Side-chain changes in a minibinder against a fungal ketosteroid isomerase

The target was a ketosteroid isomerase from Favolaschia claudopus, possibly a single domain of the full protein, and the binder was a 92-residue minibinder.

Target sequence: MTAFTLTKAYTEKLFEILFSDPLTGMTTYFDPSIKTIIAQEEKDPIRHTGVYTLDEWKQVGGSITSRLKDRKLVMVPTAIDVAGNKAFVELAGTATQLNGRPYNNRYMWIMIFNDTGKVVEVREYFDTALVQELMQTNP

Starting binder sequence: SDEDLEALDDIEDAIDEAREAAEENPKNVPVPEELIDAIVKLPRKYPGLRAKYFDYVKKANKGDKDDILEALDEFEDEADDLKEELKKKKKQ

Computed backbone of the complex, before any changes:
Amino acid sequence: MTAFTLTKAYTEKLFEILFSDPLTGMTTYFDPSIKTIIAQEEKDPIRHTGVYTLDEWKQVGGSITSRLKDRKLVMVPTAIDVAGNKAFVELAGTATQLNGRPYNNRYMWIMIFNDTGKVVEVREYFDTALVQELMQTNP
Amino acid sequence: SDEDLEALDDIEDAIDEAREAAEENPKNVPVPEELIDAIVKLPRKYPGLRAKYFDYVKKANKGDKDDILEALDEFEDEADDLKEELKKKKKQ
Repeated sequence: MTAFTLTKAYTEKLFEILFSDPLTGMTTYFDPSIKTIIAQEEKDPIRHTGVYTLDEWKQVGGSITSRLKDRKLVMVPTAIDVAGNKAFVELAGTATQLNGRPYNNRYMWIMIFNDTGKVVEVREYFDTALVQELMQTNP
Repeated sequence: SDEDLEALDDIEDAIDEAREAAEENPKNVPVPEELIDAIVKLPRKYPGLRAKYFDYVKKANKGDKDDILEALDEFEDEADDLKEELKKKKKQ
């Protein structure tokens, strides 16, 4: 049995599974006690900043996608770098809001892995002004 | 199909590896790479098998040896049942 070492390839596989089969991907790779942080600790229901459990983080995702045509947000990792037990992932989003405007957000995920290869923390950053526009113009 | 039967064989091999890991160190069961590859090919087609995989992962996260081994036994039973079902369809 080999000790886990985080690599770029492992992280690429994670995103391949996560974006093609989200339930299997999250179940496999995310520790159920994962802590997710969007930008800062204080919750803002319009910009979605705050500290979330996995279930709450899924609810934030649903709140965003419910305001998008076809409930569809296509996200693609555009850069992955690994240092120790951390992955630094840039993501590009593509979607159309219900009001017809684009929702092409850009993301940074800092992902912290434990010794068995599970994600235990995600620090997510994105354009919160774009999220605010989405939330306020697509009720 | 022959690809599904091959994936189920891979799943059963990965279950054997997971059983060994759980017996050695139930508190630190790693993400199984071979199982991930096989499960991605099959869970969408066979929801019962996906449910057993999820039960195993939940038990592995909690780290109780007996619960993990029981979940793996149930997972293997489901894979065996599915193999038998697919072999019947292949004869038709």

The site comprised a helical stretch of the target from Tyr10 to Tyr29, with the loop residue Asp21 partway along. Beside it lay the target's N-terminus, Pro32, and a loop carrying Asp115 and Thr116 that led into a strand at Lys118. The binder met this surface mainly with its second and third helices and the loop preceding them. All structures and binding effects described here came from computation rather than measurement. Each variant was made from the running best, initially the starting design, and compared with it.

Where R50H was made, the binder's predicted affinity fell sharply. Arg50, on the binder's third helix, had formed a salt bridge with the target's Asp21, and with histidine the complex could not be modelled with confidence. Being shorter and mostly uncharged, histidine was probably a poor partner for that carboxylate.

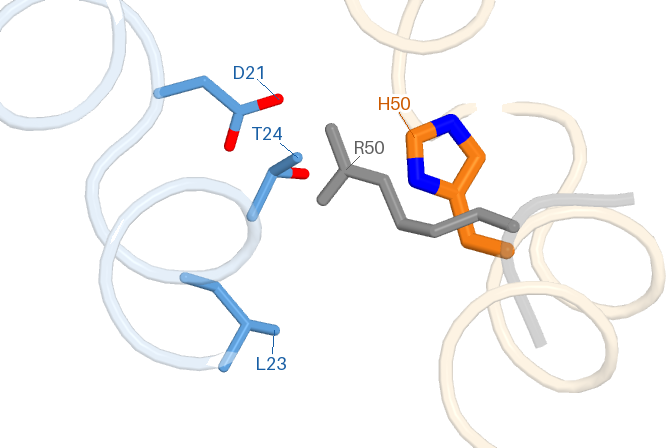
R50H near the target's Asp21, Leu23 and Thr24, with the old side chain in gray, the new one in orange and target residues in blue. Throughout, dashed lines are the polar contacts of just the one model drawn; the text follows the consensus of the predictions, so the two can differ.

For the R50E variant, predicted binding deteriorated greatly. The salt bridge again had no replacement, and no reliable arrangement emerged. Glutamate would have set one negative charge near another, the target's Asp21, making repulsion a plausible cause.

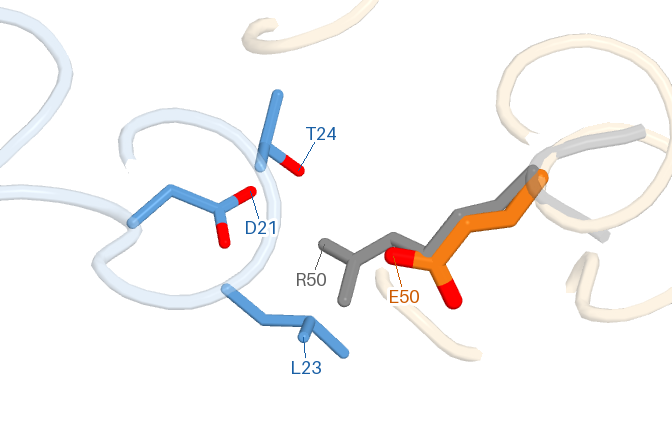
R50E with the target's Asp21, Leu23 and Thr24.

According to the structural model, D37Q/R50E greatly decreased binding. Asp37, on the binder's second helix, had paired with the target's Lys13, so this variant gave up that salt bridge as well as the one to Asp21. Its placement was uncertain, and since R50E alone had done the same, little could be learned about Gln37.

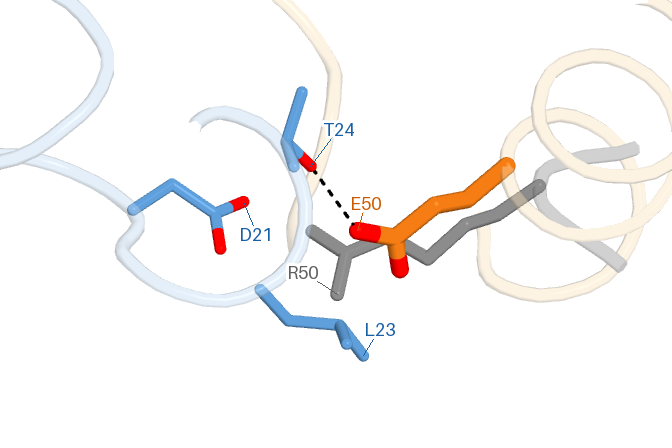
R50E, from the D37Q/R50E variant, with the target's Asp21, Leu23 and Thr24.

With R44K/Y53M, the expected affinity dropped steeply, and the binder found no dependable position. Its loop residue Arg44 had hydrogen-bonded to the backbone of the target's Ser20 and formed a salt bridge with Asp21, while its Tyr53 had hydrogen-bonded to the target's Thr28. Lysine keeps the charge but offers fewer hydrogen-bond donors, and methionine has no hydroxyl. Either change could have been responsible.

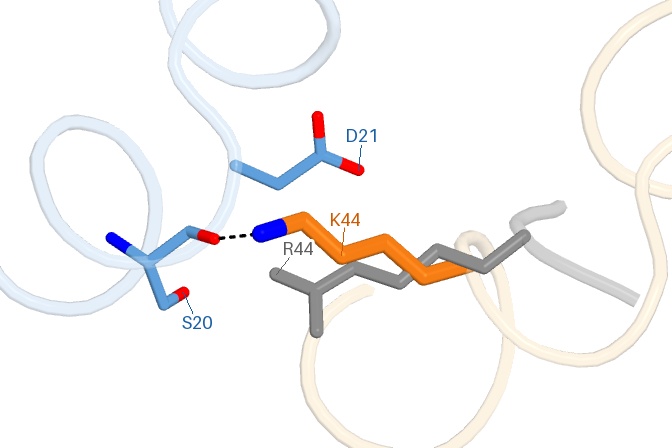
R44K with the target's Ser20 and Asp21.

For the N61L variant, modelled binding deteriorated severely. Asn61, on the third helix, had rested against the target's Pro32 and hydrogen-bonded to Lys118. Leucine touched both but could not form the bond, which suggested that a polar group was preferable beside the lysine. The binder's loop also loosened: Asn28 left the target's Thr116, and Val31 lost its backbone hydrogen bond to Thr116 and its contact with Lys118.

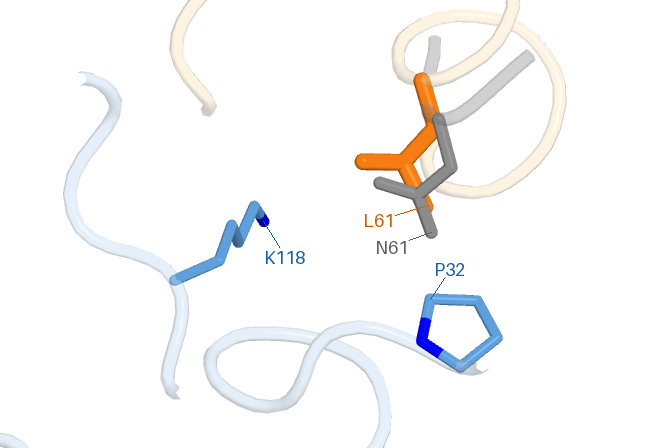
N61L with the target's Pro32 and Lys118.

According to the structural model, E24Q left binding essentially unaffected. Glu24, on the binder's first helix, had only grazed the target's Met1, and glutamine made no lasting contact. The charge at this peripheral position seemed to matter little.

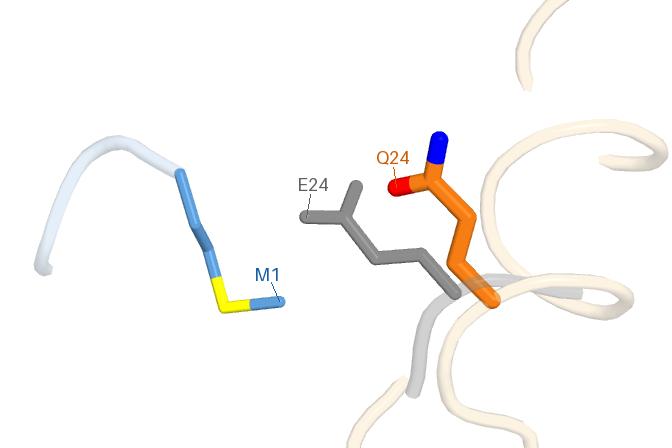
E24Q with the target's Met1.

Where F54I was made, predicted affinity declined. Phe54, on the third helix, had covered the target's Leu23, Thr24 and Thr27. Isoleucine reached only Leu23 and Thr27, although the binder's Tyr53 now lay against Thr24. The binder's Asn28 contact and Val31 backbone bond with the target's Thr116 were also lost. A side chain branched close to the backbone may have fitted this patch awkwardly.

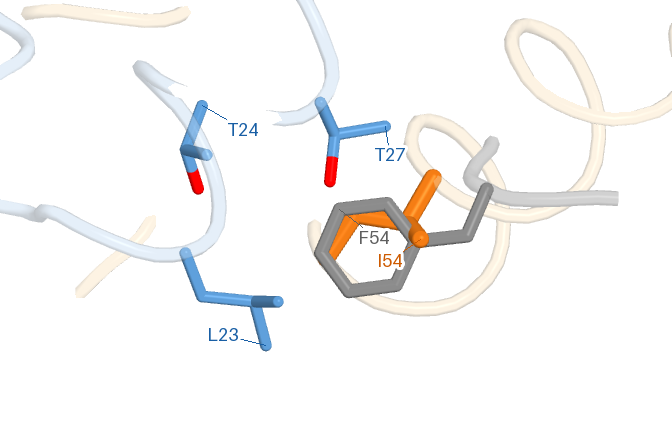
F54I with the target's Leu23, Thr24 and Thr27.

For the I36V/Y53F variant, predicted binding deteriorated sharply, leaving no trustworthy model of the complex. Ile36, on the second helix, had sat against the target's Ile17, Thr28 and Tyr29. Valine shortened that side chain while phenylalanine removed the hydroxyl that bonded to Thr28, and the two effects could not be separated.

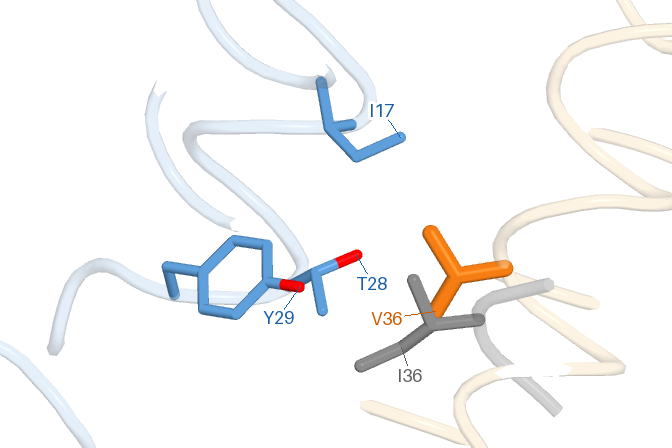
I36V with the target's Ile17, Thr28 and Tyr29.

According to the structural model, N28K increased binding. The binder's loop residue Asn28 had touched only the target's Thr116. Lysine kept that contact, extended alongside Asp115 and formed a salt bridge with it, the likely source of the gain. The binder's Arg44 meanwhile lost its hydrogen bond to Ser20 and its salt bridge to Asp21, so these were evidently not indispensable. This variant became the running best.

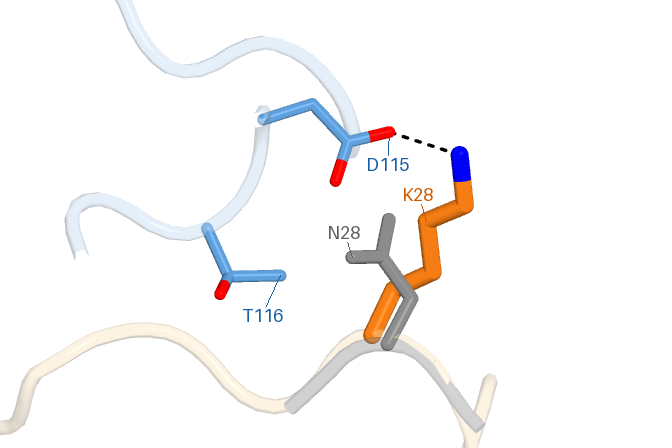
N28K with the target's Asp115 and Thr116.

Where F54L was made, computed affinity was roughly preserved. Like isoleucine, leucine kept the target's Leu23 and Thr27 and gave up Thr24, but here the binder's Lys58 settled against Thr27 and its Glu24 against Met1. An aromatic ring therefore seemed unnecessary, and leucine's more distant branch point may have suited the patch better than isoleucine's. Phe54 was retained.

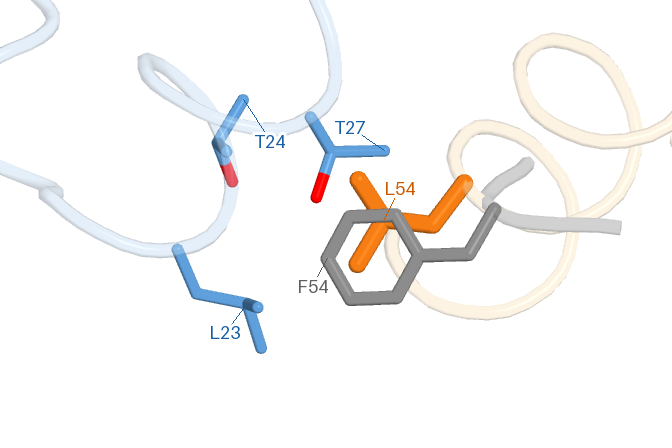
F54L with the target's Leu23, Thr24 and Thr27.

For the P30I/V31I variant, predicted binding improved. In the running best, the binder's Pro30 had only brushed the target's Thr116, whereas Ile30 lay against both Thr116 and Phe4. Val31 had contacted the target's Tyr29, Gly117 and Lys118 and made a backbone hydrogen bond to Thr116, but Ile31 merely skimmed Thr28 and Lys118. The binder's Glu33, Ile36 and Asn61 also lost touch with Tyr10, Ile17 and Pro32, respectively. New hydrophobic contact at Phe4 may have outweighed these losses, though neither change was tested alone. Both were carried forward in the new running best.

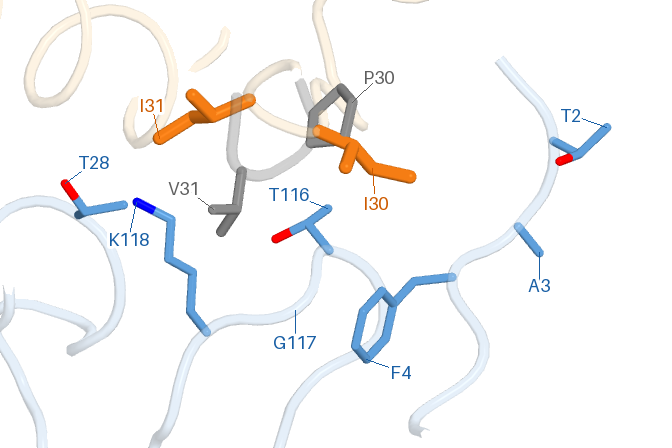
P30I/V31I with the target's Thr2, Ala3, Phe4, Thr28, Thr116, Gly117 and Lys118.

According to the structural model, Y53I/F54Y greatly decreased binding, and the binder could no longer be placed reliably. Isoleucine could not supply Tyr53's hydrogen bond to the target's Thr28, and Tyr54 added a hydroxyl to the ring that had covered Leu23, Thr24 and Thr27. Either might have disturbed the seating of the third helix.

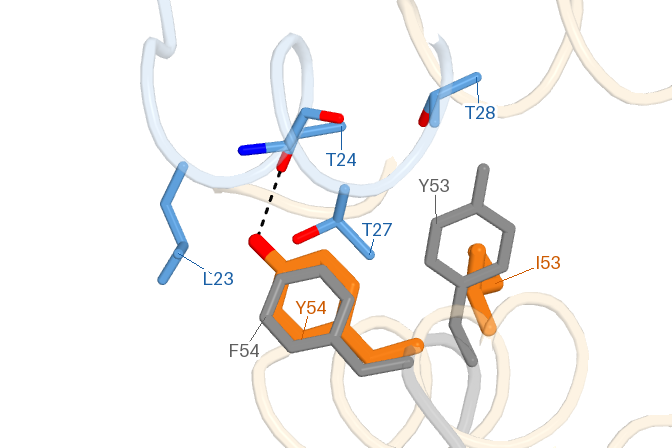
Y53I/F54Y with the target's Leu23, Thr24, Thr27 and Thr28.

Where F54L was made on the newer running best, predicted affinity again held about level. Leucine once more kept the target's Leu23 and Thr27 without Thr24, and the binder's Lys58 again met Thr27, perhaps compensating. The change was not adopted.

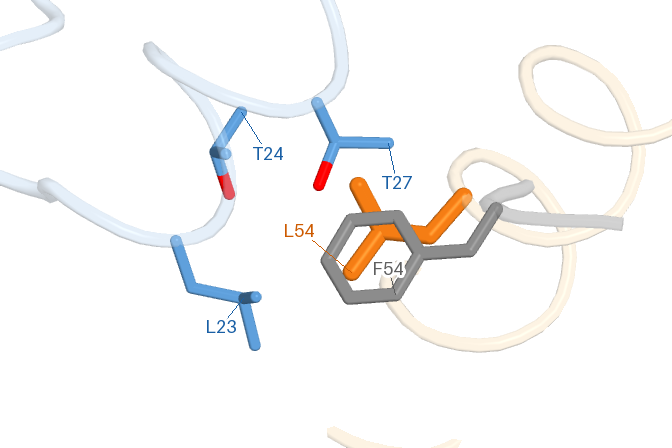
F54L with the target's Leu23, Thr24 and Thr27.

For the R50Y/F54I variant, modelled binding deteriorated. Arg50 had by then been hydrogen-bonding to the target's Thr24 as well as pairing with Asp21. Tyrosine gave up the salt bridge, lay against Leu23 and Thr24, and bonded to the Thr24 backbone. Ile54 kept only Thr27, and the binder's Asn61 lost its bond to Lys118. Because F54I had already been unfavorable alone, the decline could not be assigned to Tyr50.

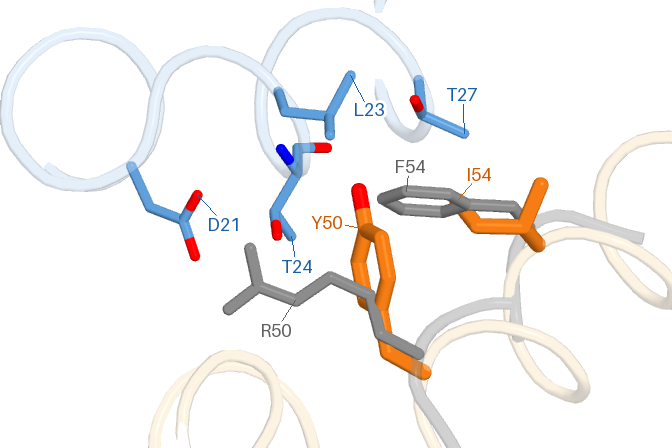
R50Y/F54I with the target's Asp21, Leu23, Thr24 and Thr27.

According to the structural model, Y53F decreased binding. Without the hydroxyl, the binder's ring lost its hydrogen bond to the target's Thr28 and hardly met that residue. This isolated change pointed to the bond as a real contributor, and suggested that its loss had played a part in the earlier paired changes at position 53.

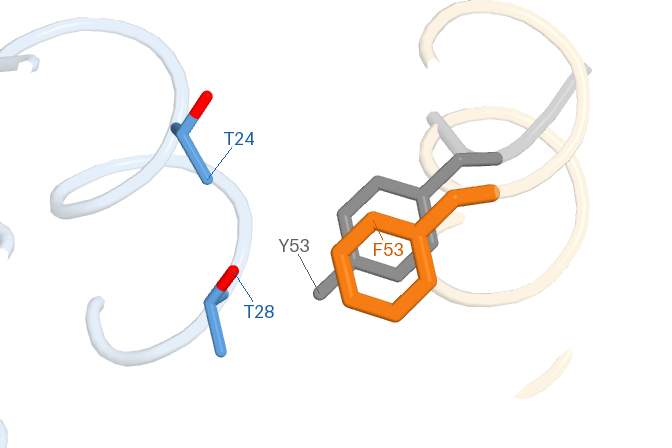
Y53F with the target's Thr24 and Thr28.

Where V57Y was made, the expected affinity plunged. Val57, on the third helix, had fitted against the target's Thr27, and with tyrosine no convincing complex was obtained. The much larger ring probably lacked room between the two proteins.

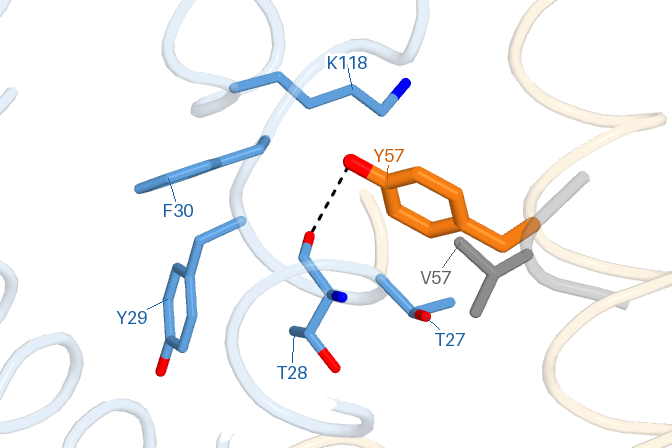
V57Y with the target's Thr27, Thr28, Tyr29, Phe30 and Lys118.

For the I30V/R50Q variant, predicted binding persisted nearly unchanged. Val30 touched the target's Phe4 and Thr116 as isoleucine had. Gln50 lost the salt bridge to Asp21 but kept a hydrogen bond to Thr24. In this background, then, a positive charge at position 50 appeared dispensable when a flexible, neutral hydrogen-bonding side chain took its place. The running best stayed as it was.

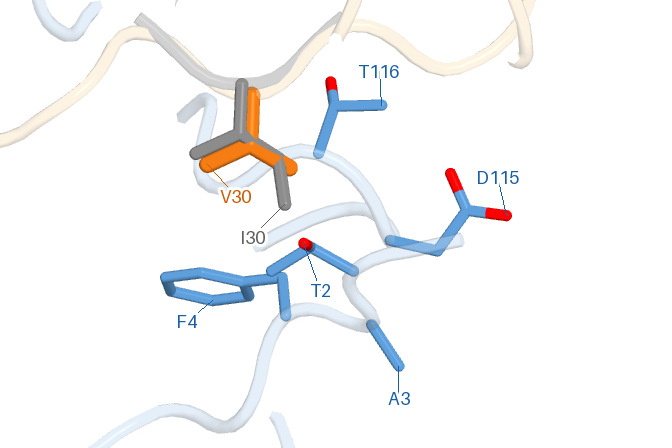
I30V with the target's Thr2, Ala3, Phe4, Asp115 and Thr116.

According to the structural model, V29T/I36Y greatly decreased binding. The binder's position 29 only grazed the target's Thr116 before and after. Ile36 had contacted Thr28, and Tyr36 reached Tyr29 as well, so the contacts did not explain the loss. Crowding by the ring was possible, as was an effect of threonine on the loop.

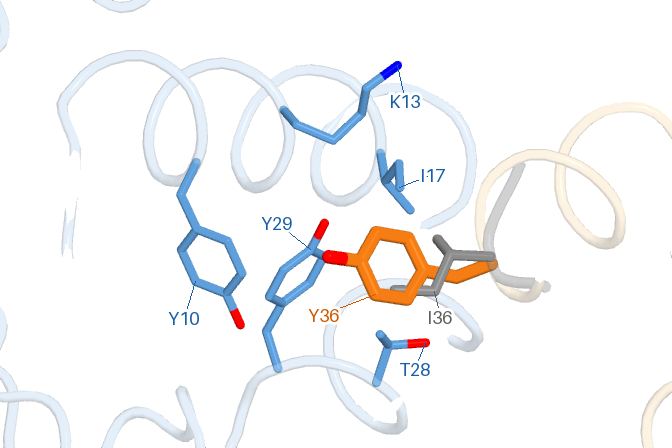
I36Y with the target's Tyr10, Lys13, Ile17, Thr28 and Tyr29.

Where I36P was made, the binder's predicted affinity climbed. Proline kept the contact with the target's Thr28 and recovered the one with Ile17. The binder's Glu33 returned to Tyr10 and its Val40 met Asp21, although its Asp37 came near the like-charged Glu16. Proline is often tolerated near the start of a helix, and its compact ring may have let the second helix sit closer. This variant became the running best.

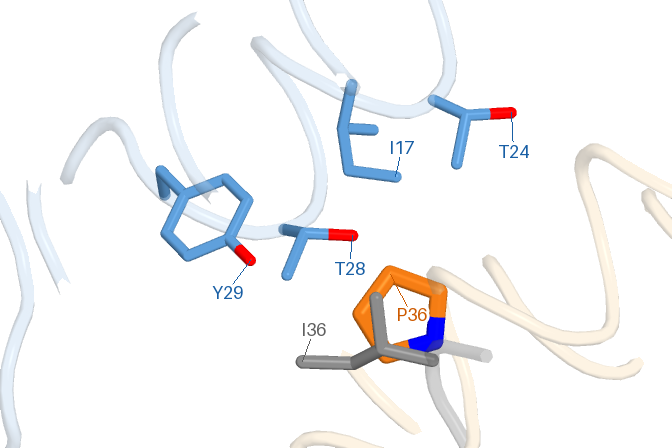
I36P with the target's Ile17, Thr24, Thr28 and Tyr29.

The best design overall carried N28K/P30I/V31I/I36P. It was predicted to bind far better than the starting design, and its interface was modelled with confidence.

Final binder sequence: SDEDLEALDDIEDAIDEAREAAEENPKKVIIPEELPDAIVKLPRKYPGLRAKYFDYVKKANKGDKDDILEALDEFEDEADDLKEELKKKKKQ

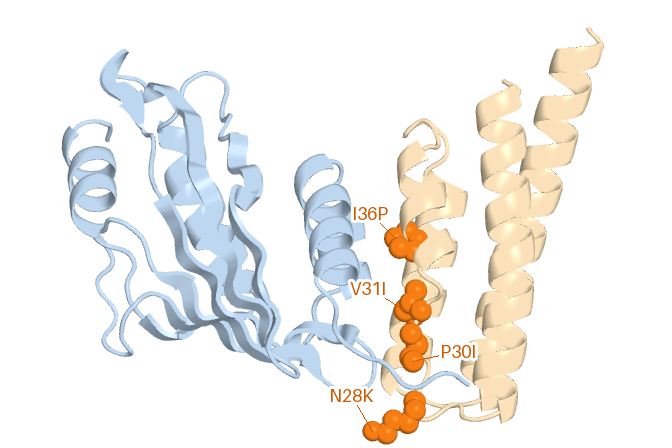
The whole final complex, with the target in pale blue, the binder in pale orange and side chains that differ from the start as orange spheres.

The predictions favored a binder whose third helix fitted closely over the target's Leu23, Thr24, Thr27 and Thr28. That meant phenylalanine or leucine at binder position 54, a small side chain such as valine at 57, tyrosine at 53 to hydrogen-bond with Thr28, and asparagine at 61 to bond with Lys118. Arginine at 50 paired with the target's Asp21, though glutamine was tolerated alongside I30V. In the binder's loop, the predictions favored lysine at 28 against Asp115 and isoleucine or valine at 30 against Phe4 and Thr116, both tested only with Ile31. On the second helix they favored proline at 36 against Ile17 and Thr28, with Val40 also on Ile17 and Asp37 paired with Lys13.

The predictions argued against histidine or glutamate at binder position 50, loss of the hydroxyl at 53, isoleucine at 54, a bulky ring at 57 and leucine at 61. Tyrosine at 36 or 54 was also suspect, but each had been seen only together with another change.